Side-chain changes in a minibinder against a THAP4-like beta-barrel

The target was a bacterial THAP4-like heme-binding beta-barrel domain-containing protein, possibly represented here by a single domain. The site comprised several beta strands and their adjoining loops, with a mixture of aromatic, aliphatic, polar and charged side chains.

Target sequence: MEPVTKDYGLSLLPPFQCFMGQWEGLCKTFGLDGNFLEASAVHANIYWITPKIWHFHEHFENLYGYGEAVFHSDIKVTGKTCYAEDAQLKLHGTELIPYNYIFKVESTVSQSVIFNNHYFIDPNNRRIITHKLRDGESYIFQIQDFVRVA

The starting binder, 74 residues long: MPISLSTLIFKLKSKKDFFPDATIELRFENGRVVIEMKTKPGNTFKLNPKFDPPLTEEEKEELKKVVEELRKRK

This is the structural model for those sequences.
């Protein structure tokens, strides 16, 4: 059964295919009261390693010149879900409906959890809303906006 | 936009929560605080803010104590 999409010019794609490509974005970080804390430029490269394993590579660079980070992972896909696990992190992702995804990232050794809700505005523009918790308490929100560049 | 010491500490704690085995290096260079965390192969996290005015010796000691506490976490 194929996913149902509205006729807005969006193509039907296999689960997670819409993420593939190179992206440039902006990540804004906010505290619990909505106060702005920082912003970073983000460069992402996402591609299939095999039909069942995709890789992402993200490079964050603080806009004020005081920090950077690189994060990457290989993620296994089964149907509309994906997962990855190592000694420190467990990631589970799910396609809710075409172009709308939720990811849960858990620490394997602490009480830290991240929820990432992904929204595709169109095939070349997506937004991530991030909610971070520690010991069941929220402590950070982020909004990331990405434009596909390749 | 300059980072505050409290925000720096908050970011360190947050990263250590997700990467509890990460090593933490702390240095003070020319008014900058340099922190590098090695999380796992290919993952990196680096902060090198410059504080103006520079951190006081008391603030540096506070940061050193936080890093020591994070290294002992669990």
């Amino acid at each position: 059964m194929e996913p149902v999409t509205k006729d807005y010019g969006l193509s039907l794609l296999p689960p997670f295919q819409c993420f593939m490509g190179q992206w440039e974005g902006l990540c804004k970080t906010f505290g619990l009261d909505g106060n702005f804390l920082e912003a970073s430029a983000v460069h992402a490269n996402i591609y299939w390693i095999t039909p069942k394993i995709w890789h992402f590579h993200e490079h964050f660079e603080n806009l004020y010149g005081y920090g950077e980070a690189v994060f990457h992972s290989d993620i296994k896909v089964t149907g509309k879900t994906c997962y990855a696990e190592d000694a420190q992190l467990k990631l589970h992702g799910t396609e809710l409906i075409p172009y709308n995804y939720i990811f849960k990232v858990e620490s394997t050794v602490s009480q830290s959890v991240i929820f990432n809700n992904h929204y595709f505005i169109d095939p070349n523009n997506r937004r991530i809303i991030t909610h971070k918790l520690r010991d069941g308490e929220s402590y950070i929100f982020q909004i990331q906006d990405f434009v596909r560049v390749a | 936009m300059p980072i505050s010491l409290s925000t720096l500490i908050f970011k360190l704690k947050s990263k250590k929560d997700f990467f509890p085995d990460a090593t933490i290096e702390l240095r003070f260079e020319n008014g900058r605080v340099v922190i590098e965390m090695k999380t796992k192969p290919g993952n990196t996290f680096k902060l090198n803010p410059k504080f103006d005015p520079p951190l006081t010796e008391e603030e540096k000691e506070e940061l050193k104590k936080v890093v020591e506490e994070l290294r002992k976490r669990k």

All structures and effects on binding were computed predictions, and none was measured. Each variant was made from the parent sequence, meaning the best design up to that point. The starting binder could not be placed reliably on the target.

The first variant, D21E+K74L, was predicted to leave binding about the same. Both changes lay in binder loops. E21 rested against target Q88, while the terminal L74 found no consistent partner. With no reliable starting pose, there were no earlier contacts to compare. Neither change was kept.

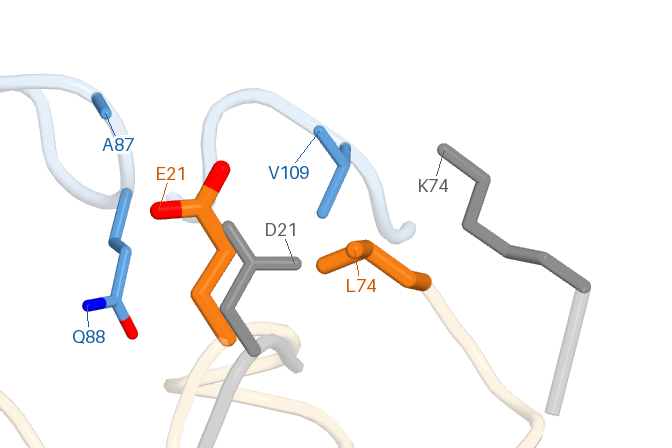
D21E+K74L near target A87, Q88 and V109, with old side chains in gray, new ones in orange and target residues in blue. These views use one predicted model apiece and draw its polar contacts as dashes; the text goes by what most predictions agree on, which may be fewer bonds.

P20A was predicted to improve binding greatly, and it entered the parent sequence. The binder now had a credible placement, with A20, in the loop after helix 1, against target V109. Proline restricts the backbone and lacks an amide hydrogen, so alanine may have let this loop adopt a shape that suited the target.

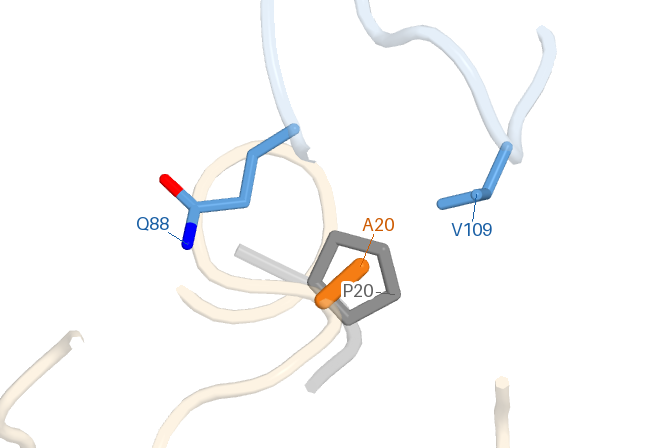
P20A with target Q88 and V109.

L47N, in binder strand 3, was predicted to impair binding severely and was discarded. L47 had lain against target Y66, and with asparagine there the binder lost its reliable placement. A small polar amide was probably a poor substitute for a hydrophobic side chain beside that aromatic ring.

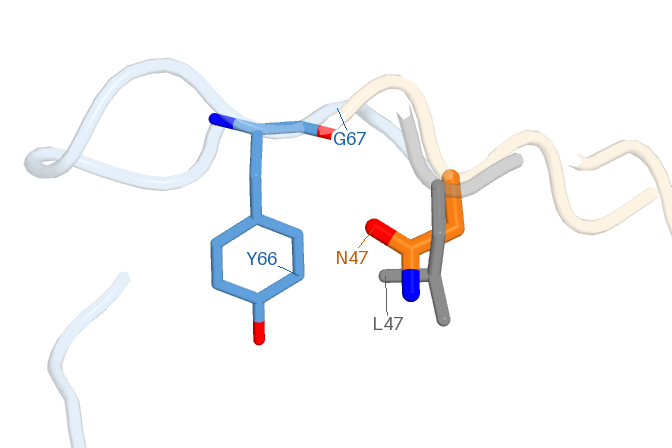
L47N beside target Y66 and G67.

The loop change F19E was predicted to impair binding, so the parent sequence stood. Binder F19 had leaned on target F71, whereas glutamate only grazed target Q88. New hydrogen bonds appeared from binder D17 to target S110 and from binder T44 to the backbone of target V70, but these apparently did not offset replacing a nonpolar contact with a charge.

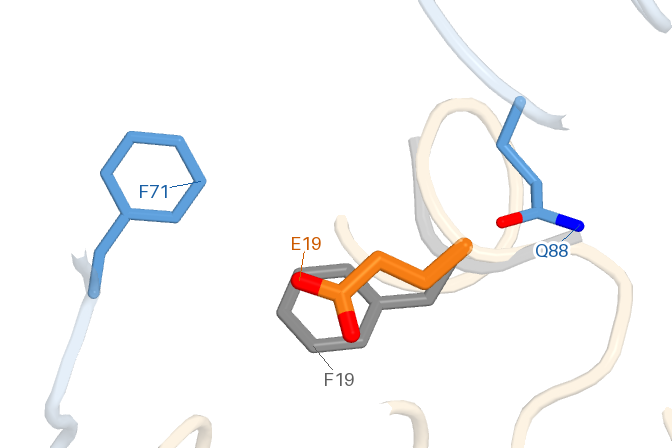
F19E with target F71 and Q88.

For F18I, in helix 1, the prediction was impaired binding, and phenylalanine stayed. Its ring had nestled among target L89, S107, S112, V113 and I114. Isoleucine no longer reached S107 or V113, and neighboring binder D17 lost its hydrogen bonds to target S107 and S112, though it gained other contacts. Hydrophobicity alone seemed insufficient without the ring's reach.

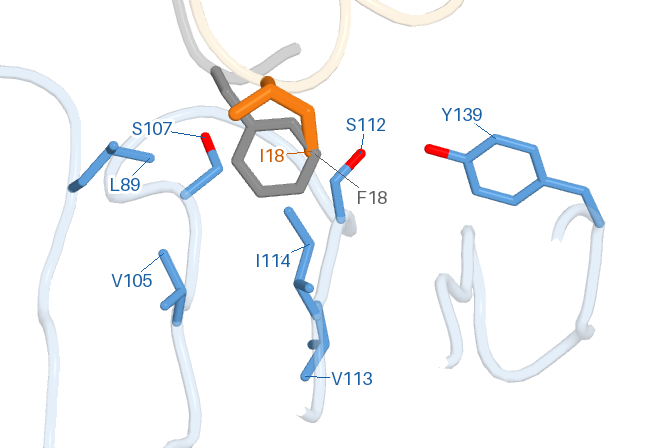
F18I among target L89, S107, S112, V113 and I114.

S14D, also in helix 1, was predicted to improve binding and was carried forward. Serine had hydrogen-bonded to target R134. Aspartate instead formed a salt bridge with target K132, hydrogen-bonded to target Y139 and sat against that tyrosine and target I140. A short carboxylate plausibly suited this basic patch, since it could pair with a charge while accepting a hydrogen bond.

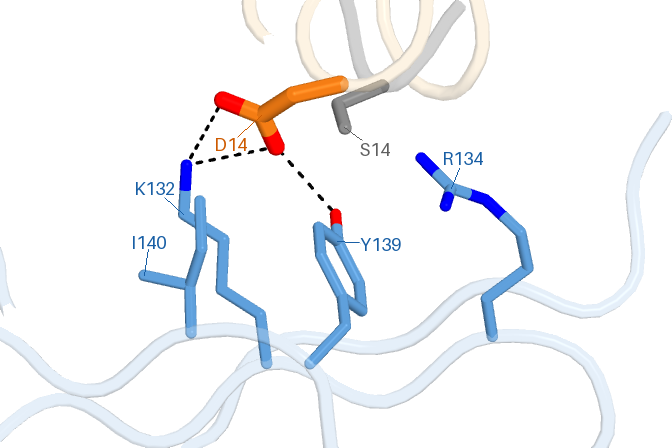
S14D with target K132, R134, Y139 and I140.

F10E made little difference to predicted binding and was not retained. On helix 1, F10 had covered target Y139 and I140. Glutamate merely brushed target R134, and binder D14 lost its contact with target I140. The contacts did not explain why these losses were tolerated.

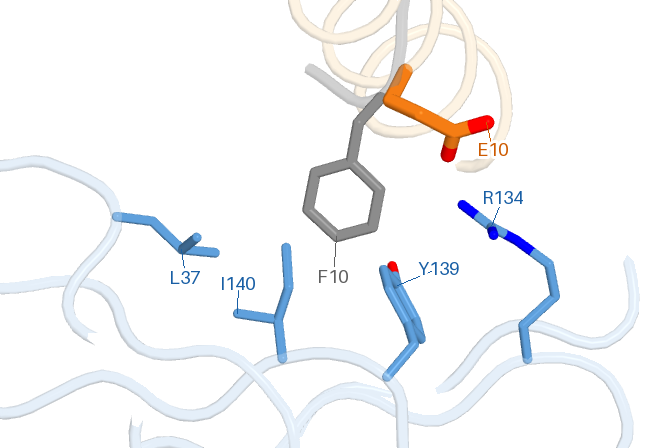
F10E near target L37, R134, Y139 and I140.

Together, K11R+L47I were predicted to improve binding, and both joined the parent sequence. Arginine preserved the salt bridge from helix 1 to target E38, and isoleucine preserved the contact from strand 3 to target Y66. Elsewhere, binder M1 gained contact with target F36, and binder F10 with target L37. The binder may have settled more closely, but this variant alone could not assign credit to either change.

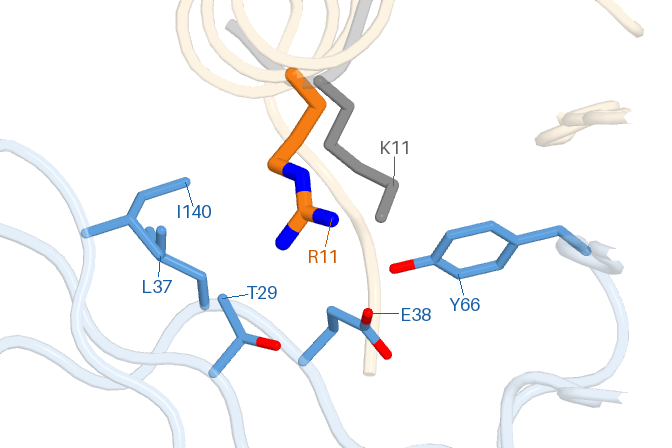
K11R with target T29, L37, E38, Y66 and I140.

I3W, in the binder's N-terminal loop, was predicted to impair binding and was dropped. Tryptophan touched target Y66, as isoleucine had, but binder I47 lost its own contact with that tyrosine. The bulky indole may have crowded out a neighbor that shared the same ring.

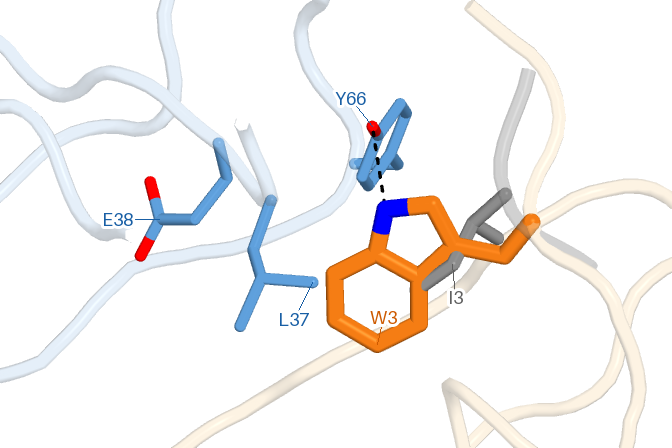
I3W beside target L37, E38 and Y66.

The variant M1R+F45N was predicted to impair binding, leaving the parent sequence as it was. Binder M1 had rested on target F36 and Y64, while arginine only skimmed target Y64 and Y66. In strand 3, N45 contacted target A69, which F45 had hardly reached. Binder I47 also lost target Y66, and binder R11 approached the like charge of target K132. Lost hydrophobic contact was a plausible cause, although the changes were not separated.

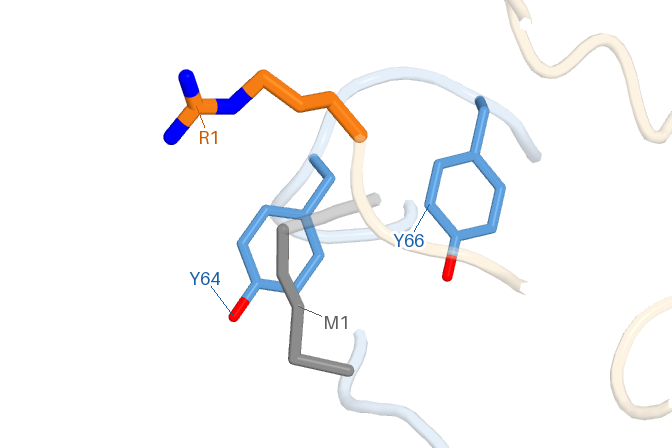
M1R near target Y64 and Y66, with the old binder laid onto the new pose.

With D21Q+K46R, predicted binding was essentially unchanged, and neither was adopted. In the binder loop, Q21 made a backbone hydrogen bond to target Q88, which D21 had rested against. In strand 3, R46 kept the backbone pairing with target E68 and added a salt bridge to it. Such bridges can yield little when water competes for the charges, as may have happened here.

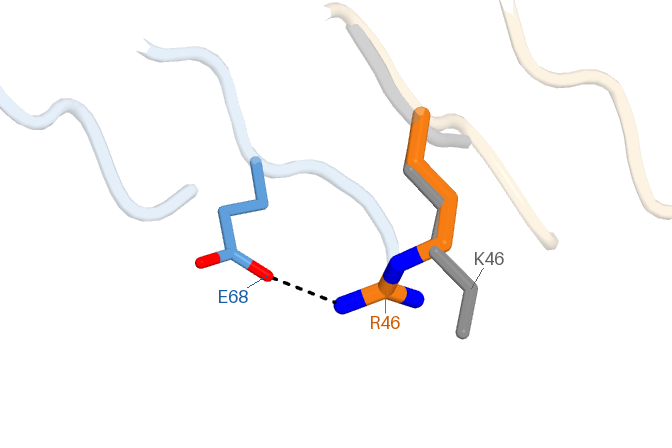
K46R with target E68.

P41K, in the loop before strand 3, was predicted to improve binding and became part of the parent sequence. Proline had offered a backbone hydrogen bond to target H72. Lysine retained it, lay along the histidine and reached target D86 to form a salt bridge. Its long aliphatic stem and charged tip probably both suited this spot, and removing proline may also have eased the backbone.

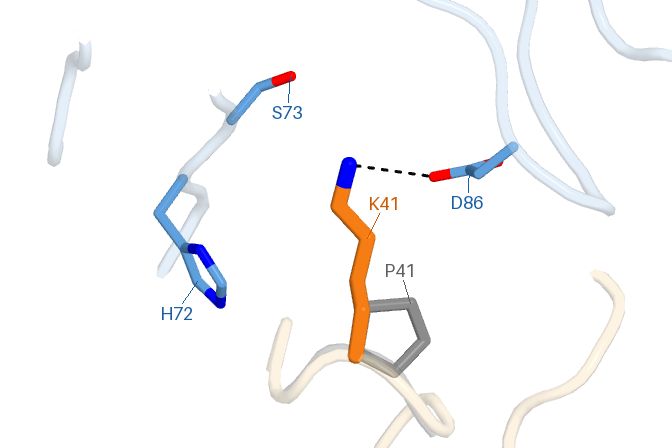
P41K with target H72, S73 and D86.

N43F+F45Q, both in strand 3, was predicted to impair binding and was set aside. Binder N43 had hydrogen-bonded to the backbone of target H72, and phenylalanine traded that bond for contact with target F71 and H72. Binder Q45 met target A69 and F71, where F45 had made only faint contacts. Binder D21 and T39 also lost interactions with target Q88. Added packing seemed not to repay these losses, though neither change could be blamed alone.

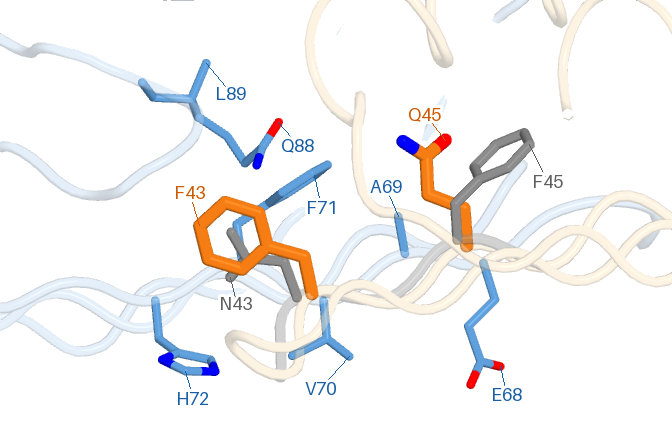
N43F+F45Q along target A69, F71 and H72, with Q88 also shown.

F18Y was predicted to be roughly neutral for binding, so F18 remained. Tyrosine stayed against target S107, S112 and I114, gave up target L89 and hydrogen-bonded to the backbone of target V113. Considered alongside F18I, this suggested that the aromatic ring mattered and the hydroxyl brought no net benefit.

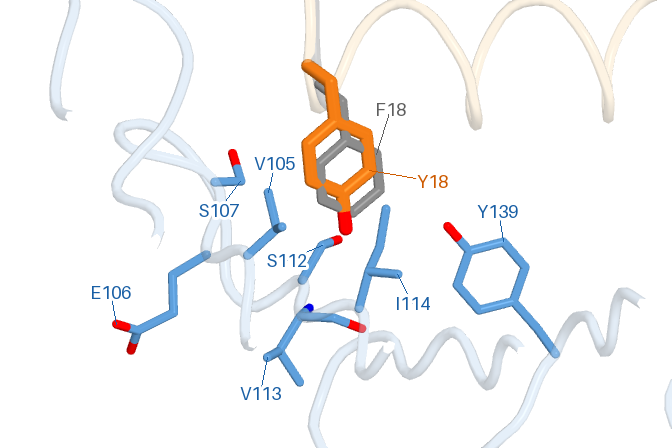
F18Y among target S107, S112, V113 and I114.

The reversion R11K left predicted binding about level, and the parent sequence kept arginine. Either residue formed the salt bridge with target E38, although contacts shifted elsewhere, with binder M1 losing target F36. This hinted that L47I had contributed more to the earlier joint gain, with the caveat that P41K had since been added.

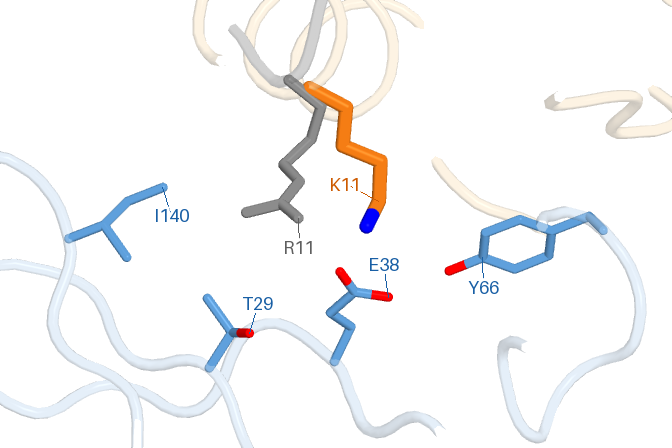
R11K with target T29, E38, Y66 and I140.

D17Y, in helix 1, had no clear effect on predicted binding and was not taken up. Aspartate had formed a salt bridge with target R134 and hydrogen bonds with target S107 and S112. Tyrosine instead lay against target R134 and Y139, its backbone bonding to target S110. Ring contacts may have roughly replaced the polar ones.

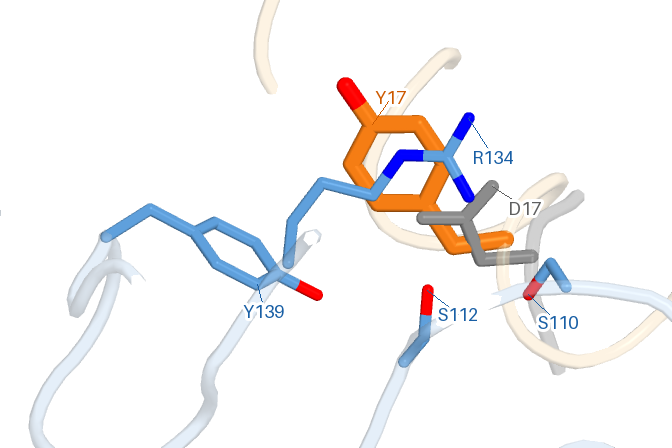
D17Y near target S110, S112, R134 and Y139.

M1L+K13R was predicted neither to improve nor to impair binding appreciably, and both changes were left behind. Binder L1 kept the contact with target Y64 but not F36. On helix 1, R13 made a backbone hydrogen bond to target R134, which K13 had scarcely met. Small gains and losses appeared to cancel.

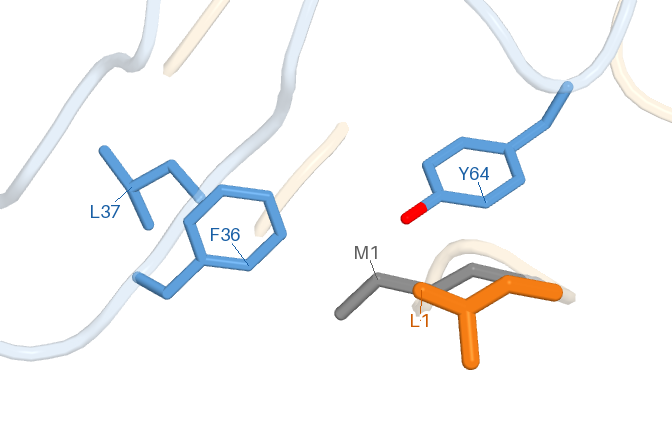
M1L beside target F36, L37 and Y64.

Predicted binding also held steady with G42Q, at the start of strand 3, and glycine stayed. Both residues made only glancing contact with target H72, so the added side chain seemed to find nothing useful to engage.

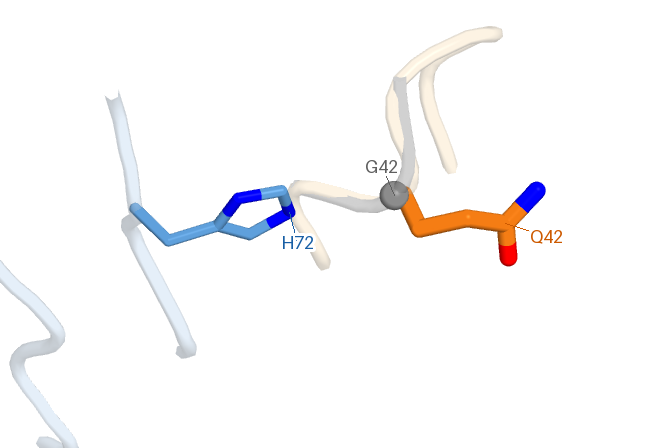
G42Q with target H72.

F19M was predicted to improve binding and was kept. In this parent sequence, loop residue F19 had only light contact with target V70 and Q88. Methionine lightly touched target F71 instead, and binder T39 lost contact with target Q88. These contacts did not explain the gain. A flexible nonpolar chain may simply have fitted more easily, an inference consistent with the setback from glutamate.

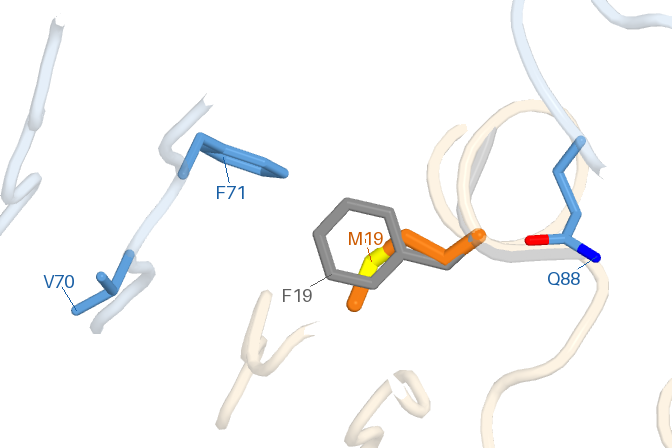
F19M near target V70, F71 and Q88.

That variant was the best overall, carrying K11R+S14D+F19M+P20A+P41K+L47I. It was predicted to bind far better than the starting design, with a confidently modelled interface.

Final sequence: MPISLSTLIFRLKDKKDFMADATIELRFENGRVVIEMKTKKGNTFKINPKFDPPLTEEEKEELKKVVEELRKRK

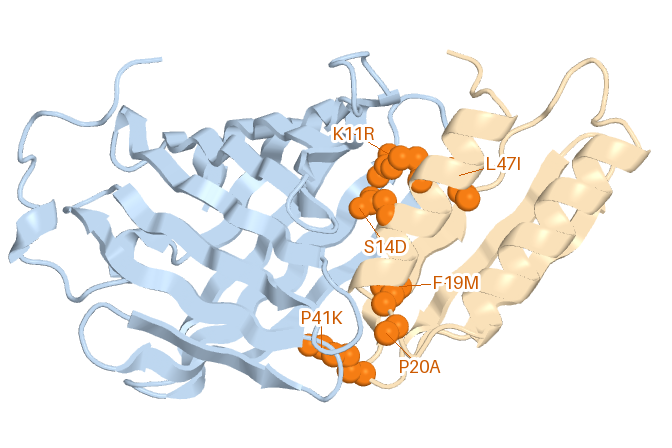
The whole final complex, with the target in pale blue, the binder in pale orange and side chains that differ from the start as orange spheres.

The predictions favored a binder that engaged this target with both a strand and a helix. Binder T44, K46 and N48 paired backbone to backbone with target V70, E68 and Y66. Around target Y66, they favored moderately sized aliphatic side chains at binder positions 3 and 47. At the strand's other end, they favored lysine at binder position 41, within reach of target D86, while binder N43 supplied a hydrogen bond to the backbone of target H72.

On the helix, the preferred residues were aspartate at position 14, facing target K132 and Y139, and an aromatic ring at 18, against target S112 and I114. Either lysine or arginine at binder position 11 served target E38. The following loop did best with methionine at 19 and alanine at 20, while binder positions 10, 17 and 42 tolerated the replacements tried. The predictions argued against proline at binder position 20, asparagine at 47, glutamate at 19, isoleucine at 18 and tryptophan at 3, and against the combinations M1R+F45N and N43F+F45Q.